# Design review: a nanobody against a C-type lysozyme inhibitor domain

The target is a C-type lysozyme inhibitor domain-containing protein from Symbiopectobacterium, possibly a single domain of it. Its site is a largely hydrophobic face of β-strands, bordered by loops.

Target sequence: MNYRAVIPLALLLLLTAGCSAPQGMNCQGEVKTLPGHPIGMTSAIIIDNTVAFSVLMPKQRIESGLLHSVDSSRYVPWAVTKEGYLAQRLSGNRFCIINPEKNEYTIYQCQ

Starting nanobody: QVQLVESGGGSVQAGGSLRLSCAASGNTSSINAMGWFRQAPGKEREGVAALGTRSGTTYYADSVKGRFTVSLDNAKNTVYLQMNSLKPEDTALYYCAAFVFPGGVVILDPELYNYWGQGTQVTVSA

Numbering is sequential along each chain and follows no antibody scheme. All structures and binding effects here are inferred by computation, not observed in experiments.

The starting nanobody makes most of its contacts through CDR3, with help from Y59 in CDR2. Each mutant is built from and compared with the reference, the best design so far.

## The CDR3 contact near target L34

Our calculations indicate that binder I107→T is neutral toward complex formation. The isoleucine rests against target L34, I98 and Y105. Threonine is smaller and more polar, but the mutant cannot be placed reliably, so its contacts are unknown. The reference is unchanged.

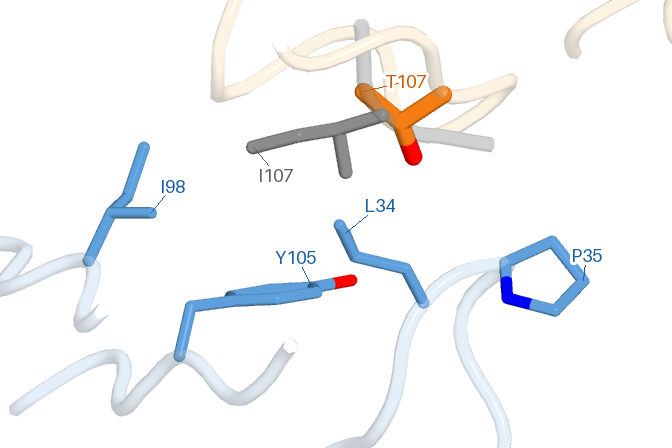
I107→T, with the old side chain gray, the new one orange, and target L34, P35, I98 and Y105 blue. Here and below, any dashes link polar atoms that lie close in one sampled model; a bond that most other predictions lack is treated as absent in the text.

For I107→F, the predicted verdict is neutral. Phenylalanine offers the same hydrophobic patch a bulkier side chain, but again the binding geometry is uncertain. Isoleucine stays.

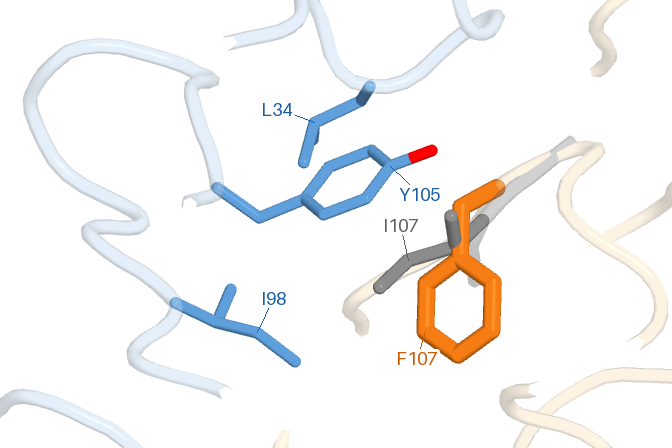
I107→F beside target L34, I98 and Y105.

The L108→S mutant seems, in the model, to bind about as strongly as the reference. Leucine lies against target P35 and shares a backbone hydrogen bond with L34, whereas serine bonds to the P35 backbone. The nanobody shifts: its F99 gains target L86 and I98, while its F101 loses W78 and Q88. These and other exchanges may cancel out, and leucine is retained.

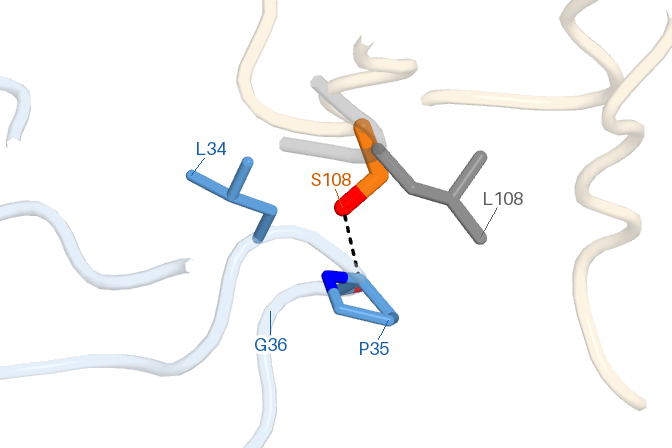
L108→S beside target L34, P35 and G36.

## CDR3 across the strand face

Calculations indicate that V100→Y favors complex formation, making this mutant the reference. Neither residue touches the target steadily. However, binder F99 gains target W78 and L86, binder P102 moves from W78 to L86, and binder F101 loses W78 and Q88. The benefit may therefore come from rearranging the loop.

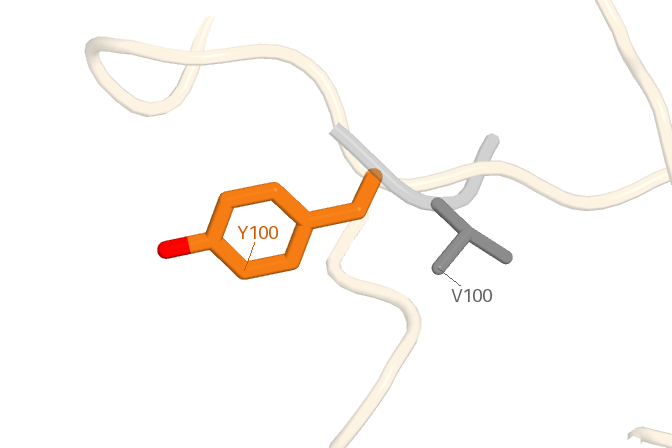
V100→Y, with the old binder laid onto the new pose and no target residue near enough to draw.

The computed verdict on P102→W is a large loss. Proline contacts target L86, and the tryptophan mutant has no dependable placement. Its bulk may not fit, or the loop may need proline's rigidity.

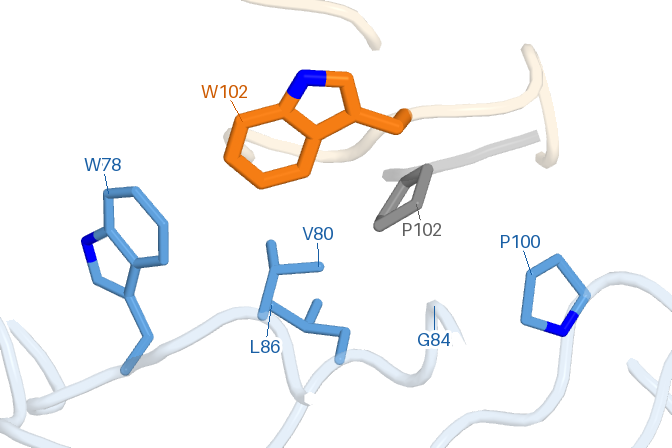
P102→W among target W78, V80, L86 and P100.

The I107→E mutant is predicted to bind far less strongly than the reference. No reliable arrangement emerges, but bringing a charge to the patch formed by target L34, I98 and Y105 is plausibly costly. The uncharged replacements were tolerated, though in the starting design.

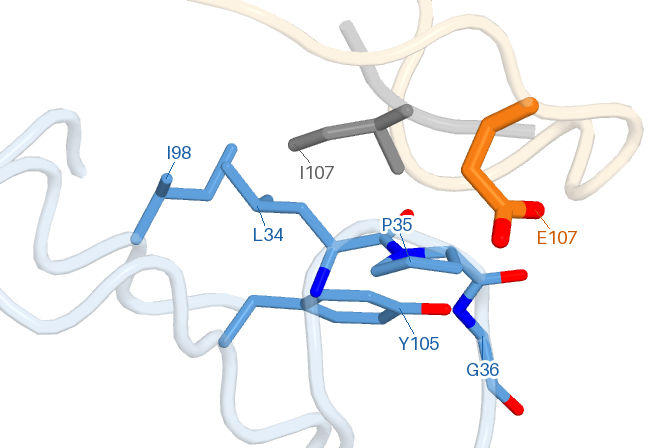
I107→E near target L34, P35, I98 and Y105.

Our calculations indicate that I107→L + Y113→Q strongly disfavors complex formation. Leucine changes the shape presented to that same patch, while glutamine replaces a tyrosine with no steady target contact. The resulting structure is uncertain, and neither mutation can be blamed alone.

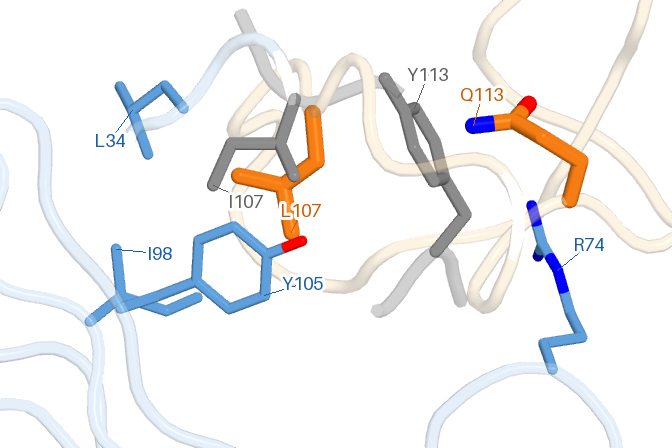
I107→L + Y113→Q with target L34, R74, I98 and Y105.

For P102→E + Y115→K, the predicted verdict is a loss. In the reference, binder P102 touches target L86 and binder Y115 has no lasting partner. Charge may suit the surface around that leucine poorly, but the mutant's placement is unresolved and the two effects cannot be separated.

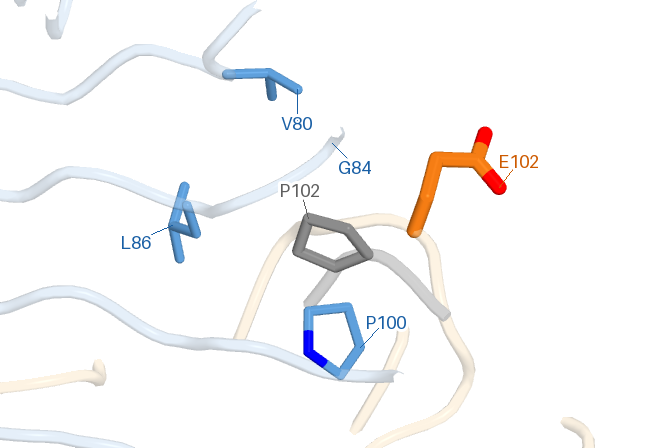
P102→E laid onto the earlier pose, near target V80, L86 and P100.

In the model, V106→W seems to bind much more weakly than the reference. Valine only grazes target L34, and tryptophan yields no trustworthy geometry, so the contacts do not explain the drop.

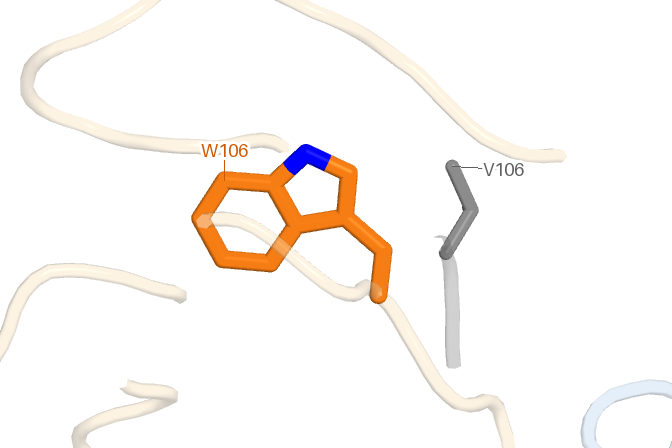
V106→W, with no target residue near enough to draw.

Calculations indicate that Y113→E strongly disfavors complex formation. The tyrosine has no persistent target contact, and the mutant cannot be positioned with confidence. Both mutants lacking this ring fare badly, suggesting that it may support the shape of CDR3.

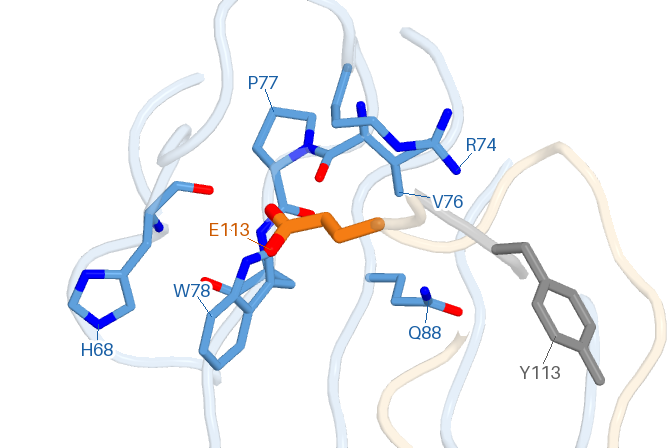
Y113→E laid onto the earlier pose, near target R74, V76, W78 and Q88.

The computed verdict on A98→L + I107→P is a loss. Binder position 98 has no steady target contact in either form. Proline merely brushes target L34, giving up isoleucine's packing against I98 and Y105, and the nanobody shifts so that its Y59 leaves target P35. Lost packing is a plausible cause, although neither mutation is isolated. The reference still carries only V100→Y.

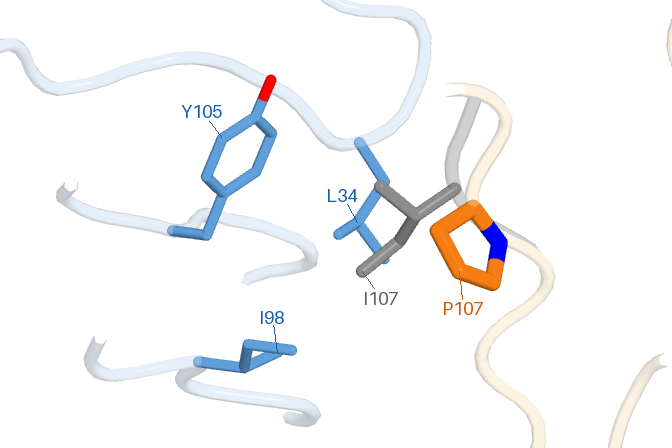
I107→P beside target L34, I98 and Y105.

## Around target Q88, P35 and Y105

The L112→S mutant is predicted to bind far more strongly than the reference, and replaces it. In the outgoing reference, leucine lies against target Q88, C96 and Y105, with a hydrogen bond from its backbone to Q88. Serine gives up the packing, keeps that bond and adds another to Q88, so its small hydroxyl probably suits the glutamine amide better. Elsewhere, binder D62 gains a hydrogen bond to target H37, and binder I107 loses target L34.

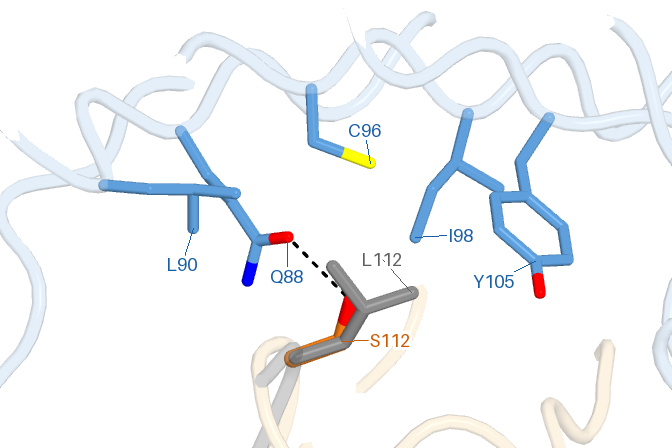
L112→S among target Q88, L90, C96 and Y105.

Our calculations indicate that P102→T + L108→P strongly disfavors complex formation. The original residues contact target L86 and P35, respectively, and the new contacts are uncertain. Proline lacks a backbone NH and could disrupt the hydrogen bond between binder position 108 and target L34, though the threonine may also contribute.

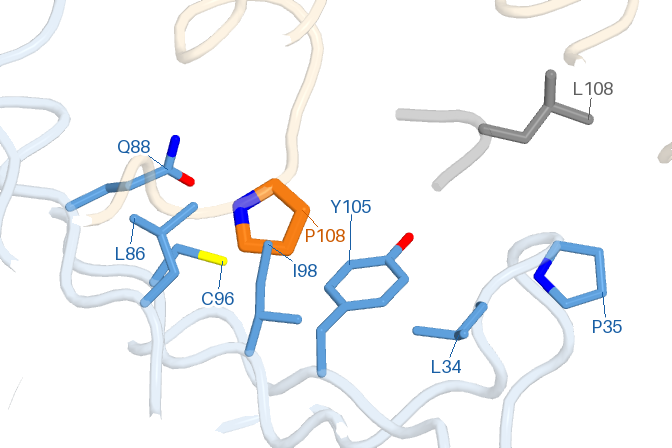
L108→P laid onto the earlier pose, with target residues including L34, P35 and Y105.

For Y100→V + D109→E, the predicted verdict is a gain. This becomes the reference, keeping S112 and undoing the earlier tyrosine mutation. Binder position 100 still has no steady contact. Glutamate preserves aspartate's hydrogen bond and packing with target Y105 and, being one carbon longer, also reaches target I107.

The nanobody shifts as well: its F101 and P102 regain target W78, its F99 leaves that ring, and its own I107 regains target L34. Either mutation, or both, could account for the gain.

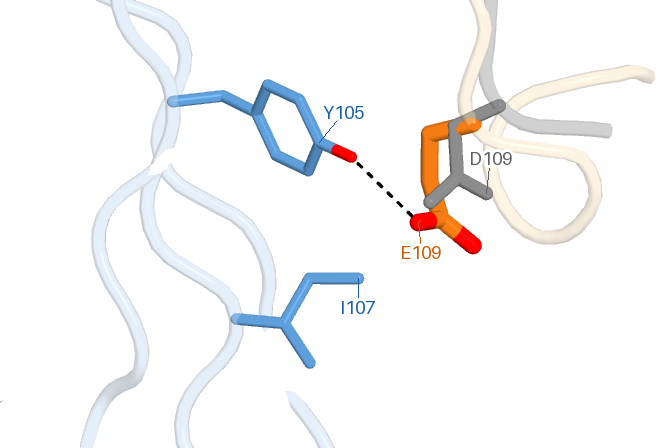
D109→E beside target Y105 and I107.

## Target W78 and the bordering loops

The F101→P mutant seems, by prediction, to bind more strongly than the reference, and is carried forward. Proline keeps phenylalanine's contacts with target W78 and L86. Binder V100 now meets target W78, binder P102 reaches target V80, and binder N114 hydrogen-bonds to the backbone of target V76. Consecutive prolines may hold the loop in a shape that fits this face.

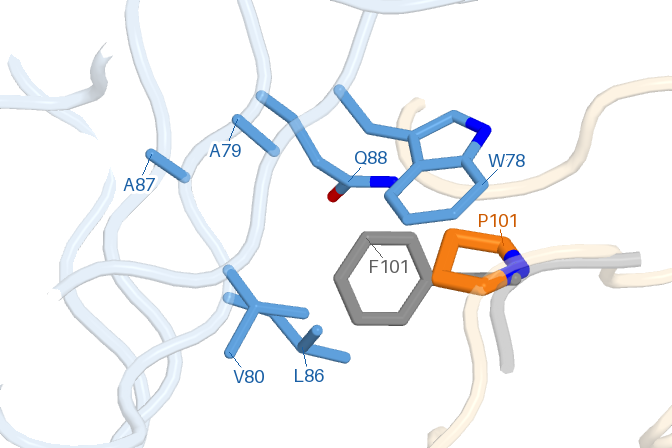
F101→P among target W78, V80, L86 and Q88.

Calculations indicate that Y115→W is neutral toward complex formation. In this reference the tyrosine rests on target Y75, while tryptophan finds no steady partner. That contact may contribute little, and the reference stands.

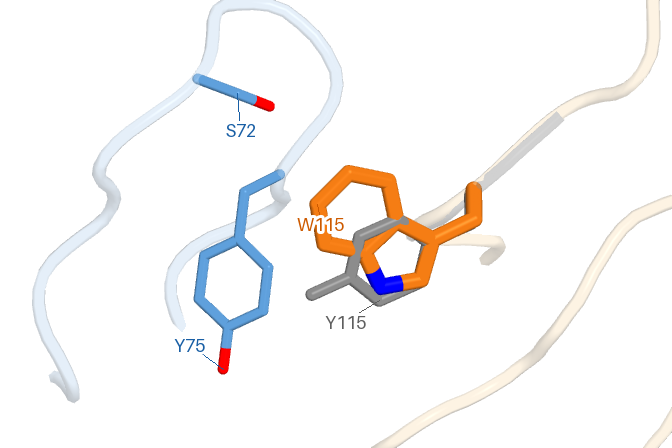
Y115→W near target S72 and Y75.

The computed verdict on L108→Y is a large loss. Leucine touches target P35 and pairs its backbone with L34, while the mutant has no reliable placement. Since serine was tolerated in the starting design, the ring's bulk may be the problem.

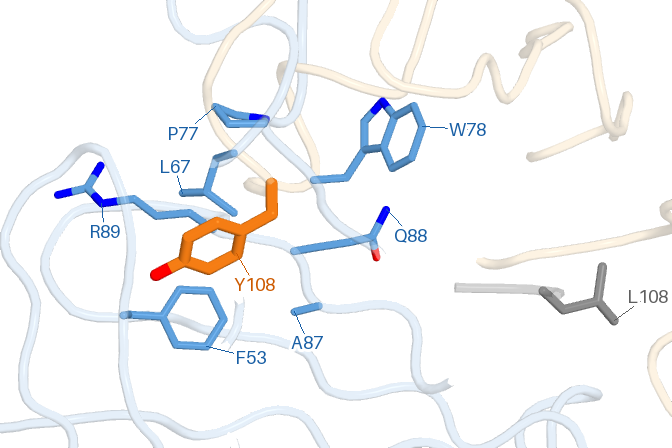
L108→Y laid onto the earlier pose, with target residues including P77, W78 and Q88.

## What the target wants

The best design carries F101→P + D109→E + L112→S. It is predicted to bind far better than the start, with a confidently modelled interface.

Final nanobody: QVQLVESGGGSVQAGGSLRLSCAASGNTSSINAMGWFRQAPGKEREGVAALGTRSGTTYYADSVKGRFTVSLDNAKNTVYLQMNSLKPEDTALYYCAAFVPPGGVVILEPESYNYWGQGTQVTVSA

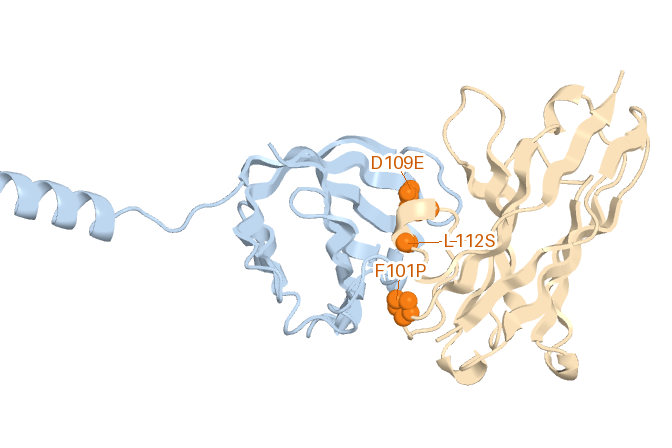
The final complex, with the target pale blue, the binder pale orange and the side chains that differ from the start as orange spheres.

The predictions favor a compact, nonpolar stretch of CDR3, V100, P101 and P102, over target W78, V80 and L86. Binder V105 and I107 extend that cover across target I98, while binder Y59 and L108 hold the target loop at L34 and P35, with L108 supplying a backbone hydrogen bond.

Around this core, they favor matched polar groups. The clearest is a small hydroxyl at binder position 112 facing target Q88. Binder E109, E111, D62 and N114 pair with target Y105, R94, H37 and the V76 backbone, respectively, although their separate contributions are untested.

They argue against large aromatics at binder positions 102, 106 and 108, and against negative charge at 107. Binder Y113 is also best kept, despite having no steady contact with the target.